Antibody Fv variants against an alphaproteobacterial protein

The target is a protein of unassigned function from Alphaproteobacteria, or possibly one domain of it.

Target sequence: MPYTLQRLAAGSYDLLLDGDVVGSVVRSLSKGGDVRGWYAELLEAAPPLPAPFTQEAHRFDTLDDTLAWLGGAQIEGGV

Starting Fv, numbered sequentially along each chain: VH: QVQLVQSGAEVKKPGASVKVSCKAFGYTFTRYGIHWVRQAPGQGLEWVGWINPNSGNTNYAQKFQGRVTMTRDTSISTAYMELSRLRSDDTAVYYCAREDMKLEKLDIWGQGTMVTVSS VL: DIQMTQSPSSVSASVGDRVTIACRASESIDKYLNWYQQRPGKAPQLLIYAASKLQSGVPSRFSGSGSGTDFTLTINSLQPEDFATYYCQQAWYEPFTFGGGTKLEIK

Folding the sequences together gives this model.
Amino acid sequence: MPYTLQRLAAGSYDLLLDGDVVGSVVRSLSKGGDVRGWYAELLEAAPPLPAPFTQEAHRFDTLDDTLAWLGGAQIEGGV
Amino acid sequence: QVQLVQSGAEVKKPGASVKVSCKAFGYTFTRYGIHWVRQAPGQGLEWVGWINPNSGNTNYAQKFQGRVTMTRDTSISTAYMELSRLRSDDTAVYYCAREDMKLEKLDIWGQGTMVTVSS
Amino acid sequence: DIQMTQSPSSVSASVGDRVTIACRASESIDKYLNWYQQRPGKAPQLLIYAASKLQSGVPSRFSGSGSGTDFTLTINSLQPEDFATYYCQQAWYEPFTFGGGTKLEIK
Repeated sequence: MPYTLQRLAAGSYDLLLDGDVVGSVVRSLSKGGDVRGWYAELLEAAPPLPAPFTQEAHRFDTLDDTLAWLGGAQIEGGV
Repeated sequence: QVQLVQSGAEVKKPGASVKVSCKAFGYTFTRYGIHWVRQAPGQGLEWVGWINPNSGNTNYAQKFQGRVTMTRDTSISTAYMELSRLRSDDTAVYYCAREDMKLEKLDIWGQGTMVTVSS
Repeated sequence: DIQMTQSPSSVSASVGDRVTIACRASESIDKYLNWYQQRPGKAPQLLIYAASKLQSGVPSRFSGSGSGTDFTLTINSLQPEDFATYYCQQAWYEPFTFGGGTKLEIK
């Protein structure tokens, strides 16, 4: 999976697939919820979803877990 | 040796602008964020803003929005902060600092640039 | 903006003493809290990140603890080079904000 993250701010990244923004990786509470964590979210949830997504958003305890789940995604500028 | 080296001290009149440079050595410039933090004489630290050297994306503290511009030139591994419409309370040492964007820590700091604004 | 409150604003201590510095955030910042040391006339230097993780090259007499809103920096067995000003800084979200500083002076 050639995902990369582009930092926009503290705890806020664009999620890129093959150089195109397809979603975001963000930390904090989801809107209207109290669950803290890191969220990998797609801009569009129209099937077929890009692997490993099975739904529009997925929650993780840490950024490291999120990056690993995305197939070892790197923060842009590191490769 | 990993380091950030800043341009020299500046003396400015109110209403002028200043542009401070921050040149990176010993690491891949585009892999780390560059933050700007200032310290007025005898005072604490105040965050001015940040640039992602890879993308050019910026965020500024609200009090500087409209007066500060952060840029970079990746070909010479240099970040810049320009502050306009200077006033006497902008007198401070301005630091650049490298951020490990994954760990969100400012692990390397420049030596600081004194900017003095006086009539 | 997240306000960071440091206490005390200054402390006098002797070489060999143990010193504890407190930092409180106006809202939860989880463990996104850094500590810096600033010697007179010098740039700040990172000591602790993520509330409790020691930056490479920092002596083990420095330790950090806390999460949420209440954090502490502890310096065990003070050395002459530890007399400086210490700042906490939240890295939860921008603008990053610093505590007002704690000046540690030799007795």

All structures and binding changes here are computed predictions, unconfirmed by measurement.

1. What does VH Asn59Gly do to binding? Prediction: the edit is harmless, with no clear change. Asn59, in CDR-H2, only grazes target Leu8 and Ala9, and glycine makes no lasting contact. This side chain seems to contribute little. The starting design remains the parent sequence, the best so far and the basis for the next round.

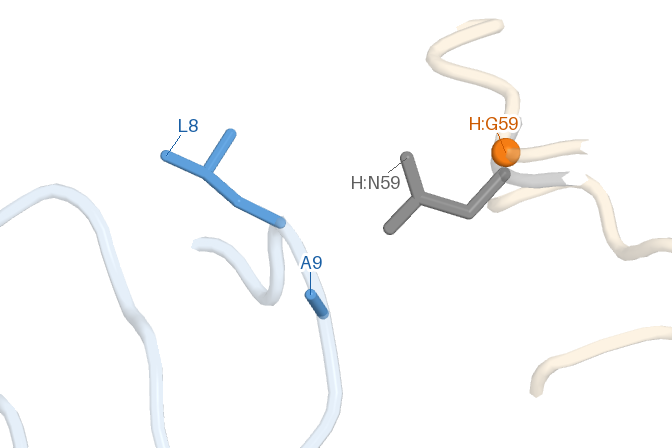
VH Asn59Gly near target Leu8 and Ala9, with the old side chain gray, the new one orange and target residues blue. Here and below, any dashes link polar atoms that lie close in one sampled model; the description keeps to bonds found in a majority of the models.

2. How does VH Trp50Leu + Lys102Thr fare? Prediction: the pair is harmful and is dropped. In the parent sequence, Trp50 of CDR-H2 rests against target Arg7, while Lys102 of CDR-H3 forms a salt bridge with target Asp64 and touches Ile75. The variant cannot be placed reliably on the target, and either edit could be responsible.

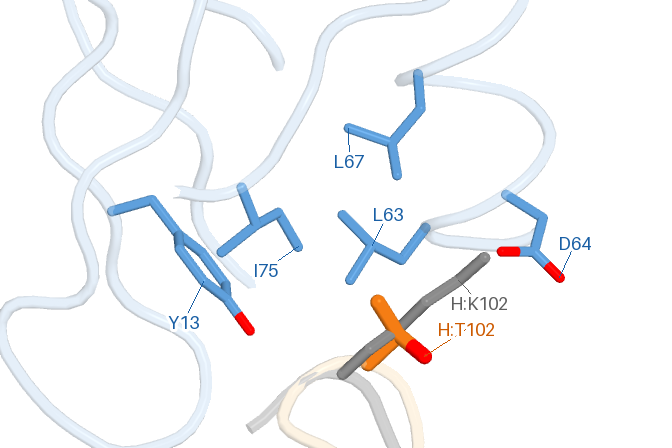
VH Lys102Thr with target Tyr13, Asp64, Leu67 and Ile75.

3. What about VH Lys102Asn on its own? Prediction: a large loss, so lysine stays. No dependable model of this complex emerges. Asparagine is short and neutral, so it probably can replace neither the charge that lysine offers target Asp64 nor the hydrocarbon stretch it lays against target Ile75.

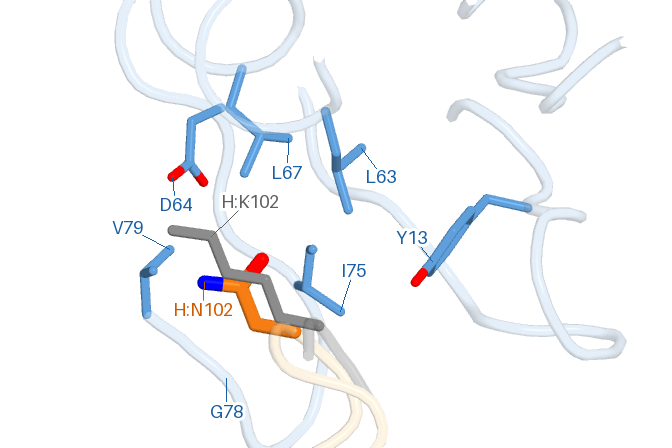
VH Lys102Asn among target Tyr13, Leu63, Asp64 and Ile75.

4. What follows from VL Ala91Glu? Prediction: a weaker binder, which is set aside. Ala91, in CDR-L3, hydrogen-bonds to target Arg27 through its backbone. Glutamate could in principle do the same, and the variant's placement is uncertain, so the contacts do not explain the loss. The larger, charged side chain may fit poorly within the antibody.

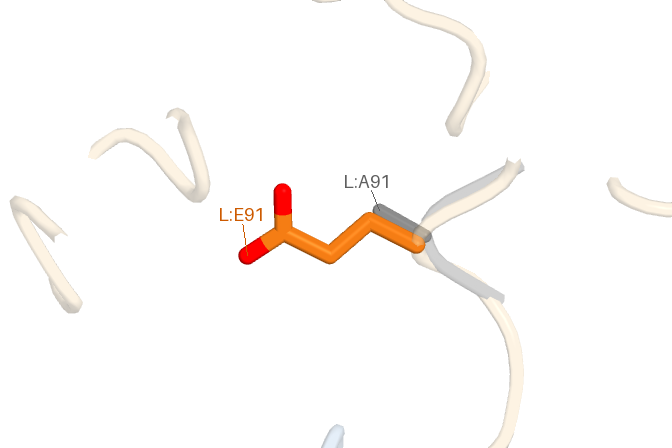
VL Ala91Glu, with no target residue close enough to be drawn.

5. How does VL Trp92Phe compare? Prediction: the edit is helpful and enters the parent sequence. This CDR-L3 position keeps its backbone hydrogen bond and packing with target Arg27, while trading contact with target Ser28 for Leu29 and Val35. The smaller, wholly nonpolar ring may suit that hydrophobic patch. Hydrogen bonds also appear from VH Asn52 to target Glu76, from VH Asn57 to the target Leu8 backbone, and from the VH Met101 backbone to target Arg7.

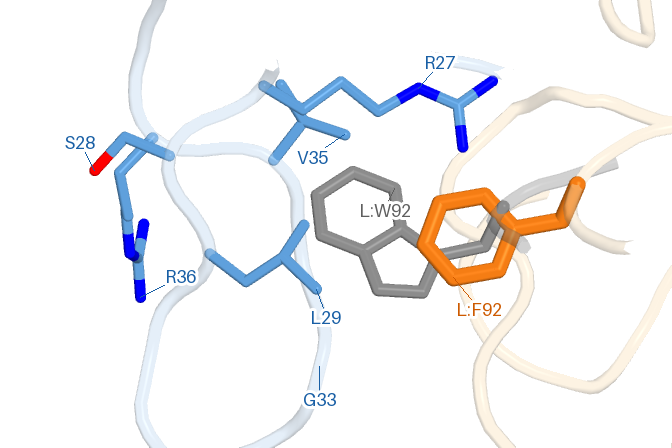
VL Trp92Phe beside target Arg27, Ser28, Leu29 and Val35.

6. What is the effect of VH Asn54His + Met101Ile? Prediction: a large loss, and neither edit is kept. In CDR-H2, Asn54 hydrogen-bonds to target Glu76, whereas histidine contacts the target's tail, Gly77 to Val79. In CDR-H3, Ile101 still lies against target Arg7 but swaps Glu76 for Ile75 and lacks methionine's backbone hydrogen bonds to Arg7 and Tyr13. VH Asn52 and Asn57 lose hydrogen bonds too. The disrupted polar network is a plausible cause, though neither edit can be singled out.

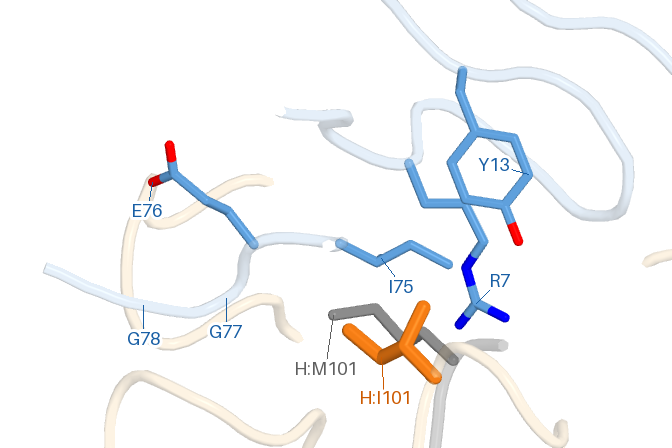
VH Met101Ile with target Arg7, Tyr13, Ile75 and Glu76.

7. Where does VH Met101Glu lead? Prediction: it is very harmful, and methionine stays. Met101 lies against target Arg7 and Glu76. The variant's binding geometry is unresolved, but glutamate would put a negative charge in place of a nonpolar surface, and repulsion from Glu76 may outweigh any attraction to Arg7.

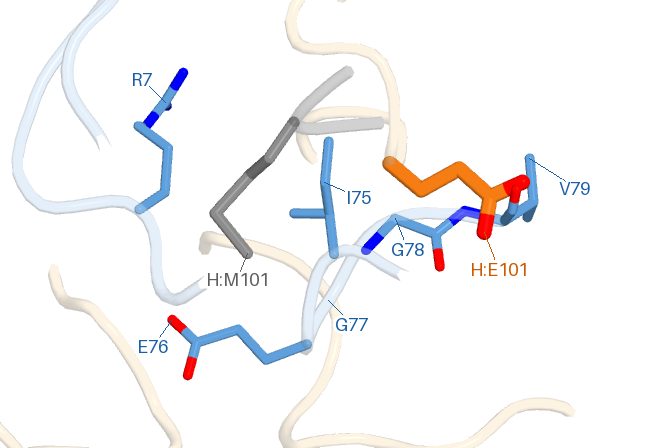
VH Met101Glu laid onto the parent sequence's pose, near target Arg7, Ile75 and Glu76.

8. What happens with VL Phe92Tyr? Prediction: a much weaker binder, so phenylalanine is retained. Tyrosine preserves the contacts with target Arg27 and Leu29 but loses Val35. The VH hydrogen bonds gained in round 5 disappear, although VH Arg31 picks up contact with target Gly78. The added hydroxyl may sit poorly at the nonpolar patch and shift the whole Fv.

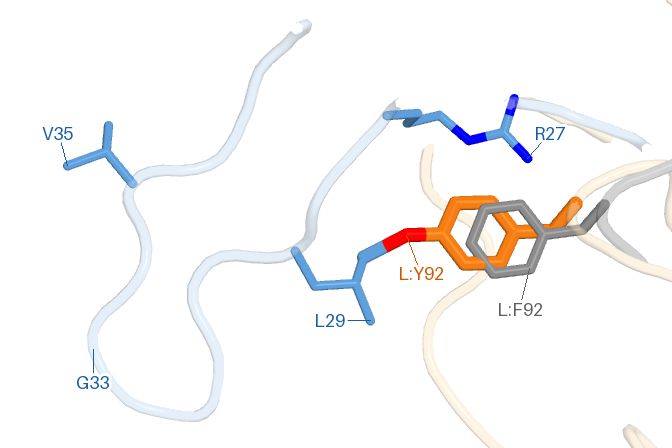
VL Phe92Tyr beside target Arg27, Leu29, Gly33 and Val35.

9. How does binding respond to VH Arg31His + Tyr32Leu? Prediction: a large loss, and the pair is discarded. In CDR-H1, Arg31 hydrogen-bonds to target Gln74 and leans on Glu76, while Tyr32 has no persistent target contact. The variant yields no trustworthy bound structure. Histidine may lack the reach, or leucine may support the loop less well; this round cannot separate the two.

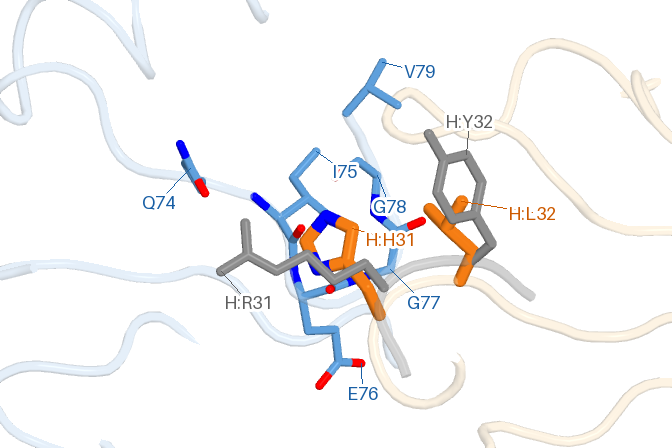
VH Arg31His + Tyr32Leu laid onto the parent sequence's pose, near target Gln74 to Val79.

10. What does VH Met101Tyr do? Prediction: a gain, which is carried forward. Tyrosine keeps the packing against target Arg7 and Glu76 and adds Ile75, though methionine's backbone hydrogen bonds go. Elsewhere, VH Asn57 loses its bond to target Leu8, VH Lys102 its contact with Ile75, and VH Glu104 its salt bridge with Arg7. A broad aromatic face may fill this site well enough to offset those losses.

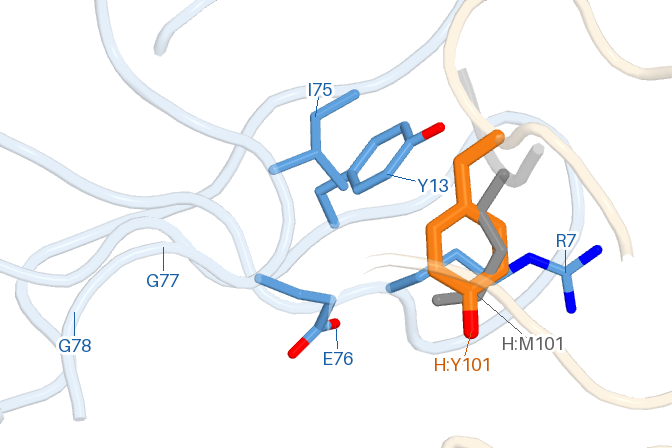
VH Met101Tyr among target Arg7, Tyr13, Ile75 and Glu76.

11. How does VH Glu99Asp fare? Prediction: the edit is harmful and is not kept. Glu99, in CDR-H3, forms a salt bridge with target Arg7, which the shorter aspartate scarcely reaches. VH Glu104 switches its salt bridge from target Arg27 to Arg7, VH Lys102 moves from target Leu67 to Ile75, and the VH Tyr101 backbone bonds to target Tyr13. The cost may come from leaving an acid in the interface without a partner.

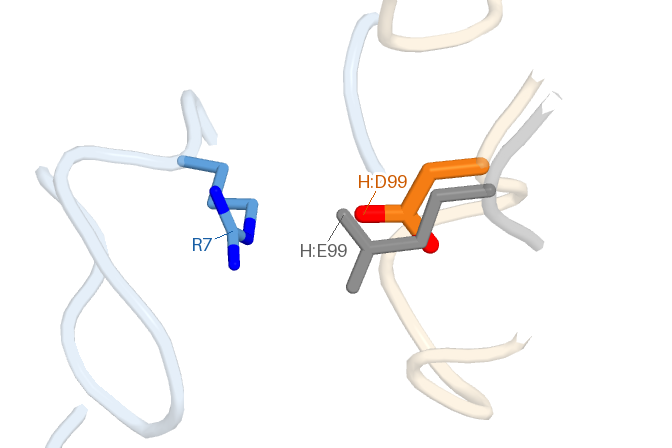
VH Glu99Asp next to target Arg7.

12. What comes of VH Glu99Leu + Tyr101Phe? Prediction: a stronger binder, which becomes the parent sequence. Leu99 gives up the salt bridge and hardly meets target Arg7. Phe101 keeps the ring contacts with target Arg7, Ile75 and Glu76 and adds a backbone hydrogen bond to Tyr13. VH Glu104 again turns from target Arg27 to Arg7, now touching Ala10 too, and VH Lys102 returns to target Ile75. The arrangement resembles round 11 without the stranded charge, which may explain the difference, but neither edit is tested alone.

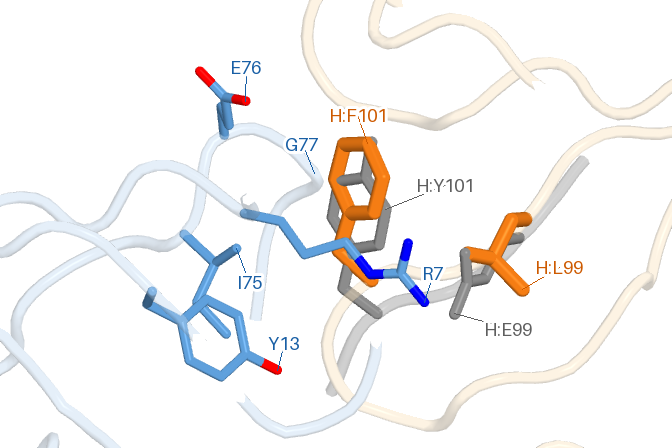
VH Glu99Leu + Tyr101Phe with target Arg7, Tyr13, Ile75 and Glu76.

13. What about VH Glu104Tyr? Prediction: it is very harmful, so glutamate stays. Glu104, in CDR-H3, pairs with target Arg7 and sits against Ala10. How the variant would dock is unclear, but tyrosine removes the charge and adds bulk. With VH position 99 now neutral, this acid may be especially hard to spare.

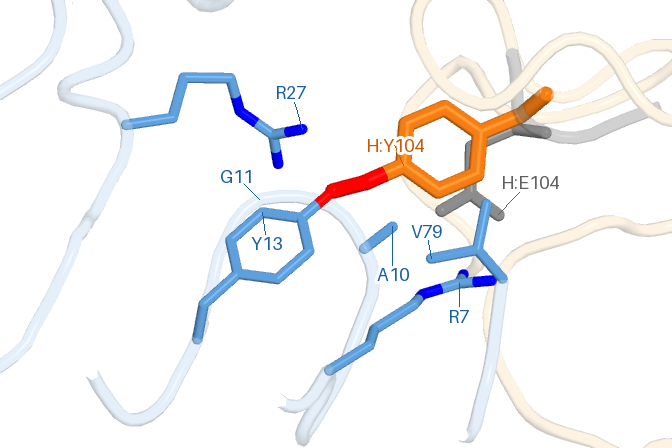
VH Glu104Tyr near target Arg7, Ala10, Gly11 and Arg27.

14. How does VL Glu94Tyr compare? Prediction: a large loss, leaving the parent sequence unchanged. Glu94, in CDR-L3, makes a salt bridge with target Arg7, touches Ala9 and hydrogen-bonds to the Ala10 backbone. The variant has no reliable modelled complex. A neutral ring probably cannot engage both the arginine and the backbone as the carboxylate does.

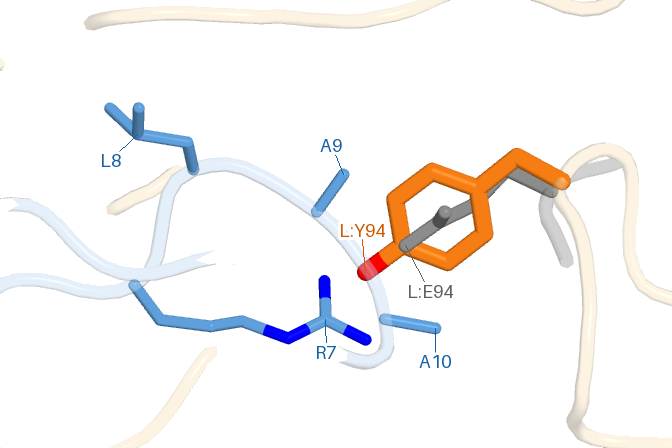
VL Glu94Tyr laid onto the parent sequence's pose, near target Arg7 to Ala10.

15. What is the effect of VH Asn52His? Prediction: harmless, but with no clear gain, so asparagine stays. Asn52, in CDR-H2, hydrogen-bonds to target Glu76 and the Arg7 backbone. Histidine keeps the Glu76 bond, loses the other and nestles against target Gln6 and Glu76. The new packing may roughly repay the lost bond.

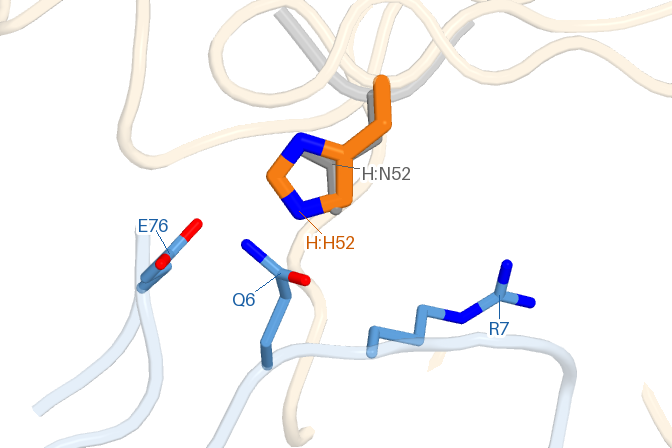
VH Asn52His beside target Gln6, Arg7 and Glu76.

16. What follows from VL Phe92Asp? Prediction: a weaker binder, which is not carried forward. Aspartate retains the backbone hydrogen bond to target Arg27 and adds a salt bridge to it, but gives up the ring's packing against Arg27 and Leu29. Hydrogen bonds from VH Arg31 to target Gln74 and from VL Ser28 to target Asp34 also go. Nonpolar contact appears to be worth more here than a charge pair.

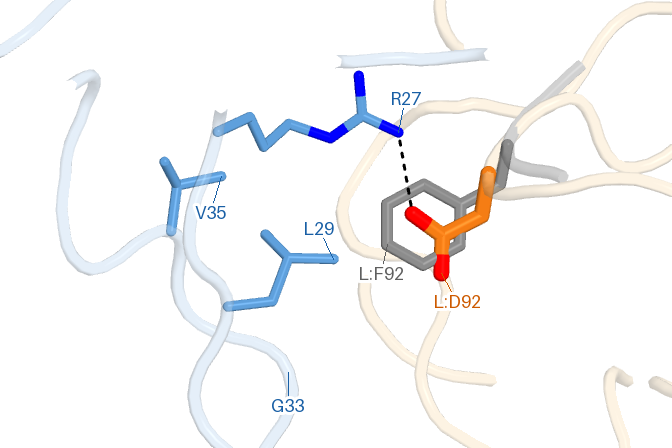
VL Phe92Asp with target Arg27, Leu29, Gly33 and Val35.

17. What happens with VH Leu99Glu + VL Glu94Asp? Prediction: the pair is very harmful and is dropped. VH Glu99 regains its salt bridge with target Arg7, while VH Glu104 leaves target Arg7 and Ala10 for Arg27. VL Asp94 still pairs with target Arg7 and touches Ala9, but loses the hydrogen bond to the Ala10 backbone. The shorter reach of aspartate, the return of Glu99 or both could account for the loss.

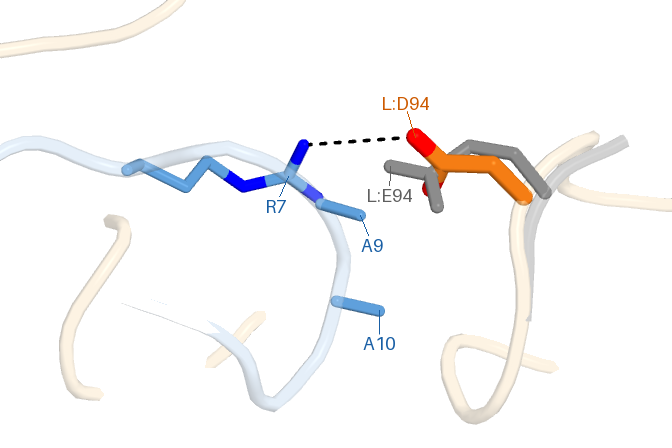
VL Glu94Asp next to target Arg7, Ala9 and Ala10.

18. How does VH Arg31Gln fare? Prediction: binding is about the same, and the parent sequence stands. Glutamine loses arginine's hydrogen bond to target Gln74 and only brushes Glu76, which suggests that these contacts add little.

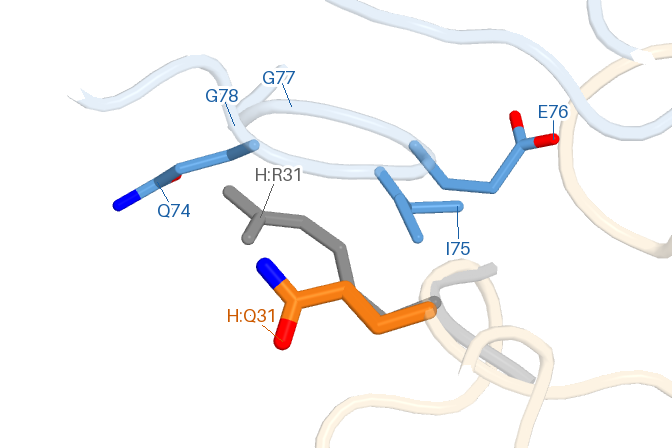
VH Arg31Gln near target Gln74, Ile75 and Glu76.

The best design overall comes from round 12. Relative to the start it carries VH Glu99Leu + VH Met101Phe + VL Trp92Phe, and it is expected to be a much stronger binder.

Final sequence: VH: QVQLVQSGAEVKKPGASVKVSCKAFGYTFTRYGIHWVRQAPGQGLEWVGWINPNSGNTNYAQKFQGRVTMTRDTSISTAYMELSRLRSDDTAVYYCARLDFKLEKLDIWGQGTMVTVSS VL: DIQMTQSPSSVSASVGDRVTIACRASESIDKYLNWYQQRPGKAPQLLIYAASKLQSGVPSRFSGSGSGTDFTLTINSLQPEDFATYYCQQAFYEPFTFGGGTKLEIK

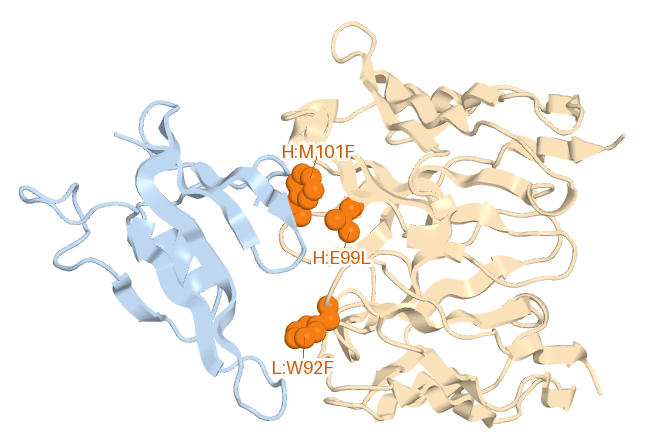
The whole final complex, with the target pale blue, the binder pale orange and the side chains that differ from the start as orange spheres.

The predictions favor a binder that surrounds target Arg7 with acids and aromatic rings. Glutamates at VL 94 and VH 104 supply the salt bridges, with VL Glu94 also reaching the target Ala10 backbone, while VH Trp50 and Phe101 supply the packing. An aromatic ring at VH 101 also covers target Ile75 and Glu76, and does best as phenylalanine paired with leucine at VH 99. Beyond this center, the models favor lysine at VH 102 for target Asp64, and phenylalanine at VL 92 for target Arg27 and Leu29. VH positions 31, 52 and 59 each tolerate the replacement tried there alone.

The predictions argue against neutral replacements for VH Lys102, VH Glu104 or VL Glu94, against glutamate at VH 101 or VL 91, and against aspartate at VH 99. At VL 92 they disfavor a hydroxyl, a charge or the larger tryptophan ring. Although this target presents arginines, an extra salt bridge is not expected to help when it costs nonpolar packing or an existing hydrogen bond.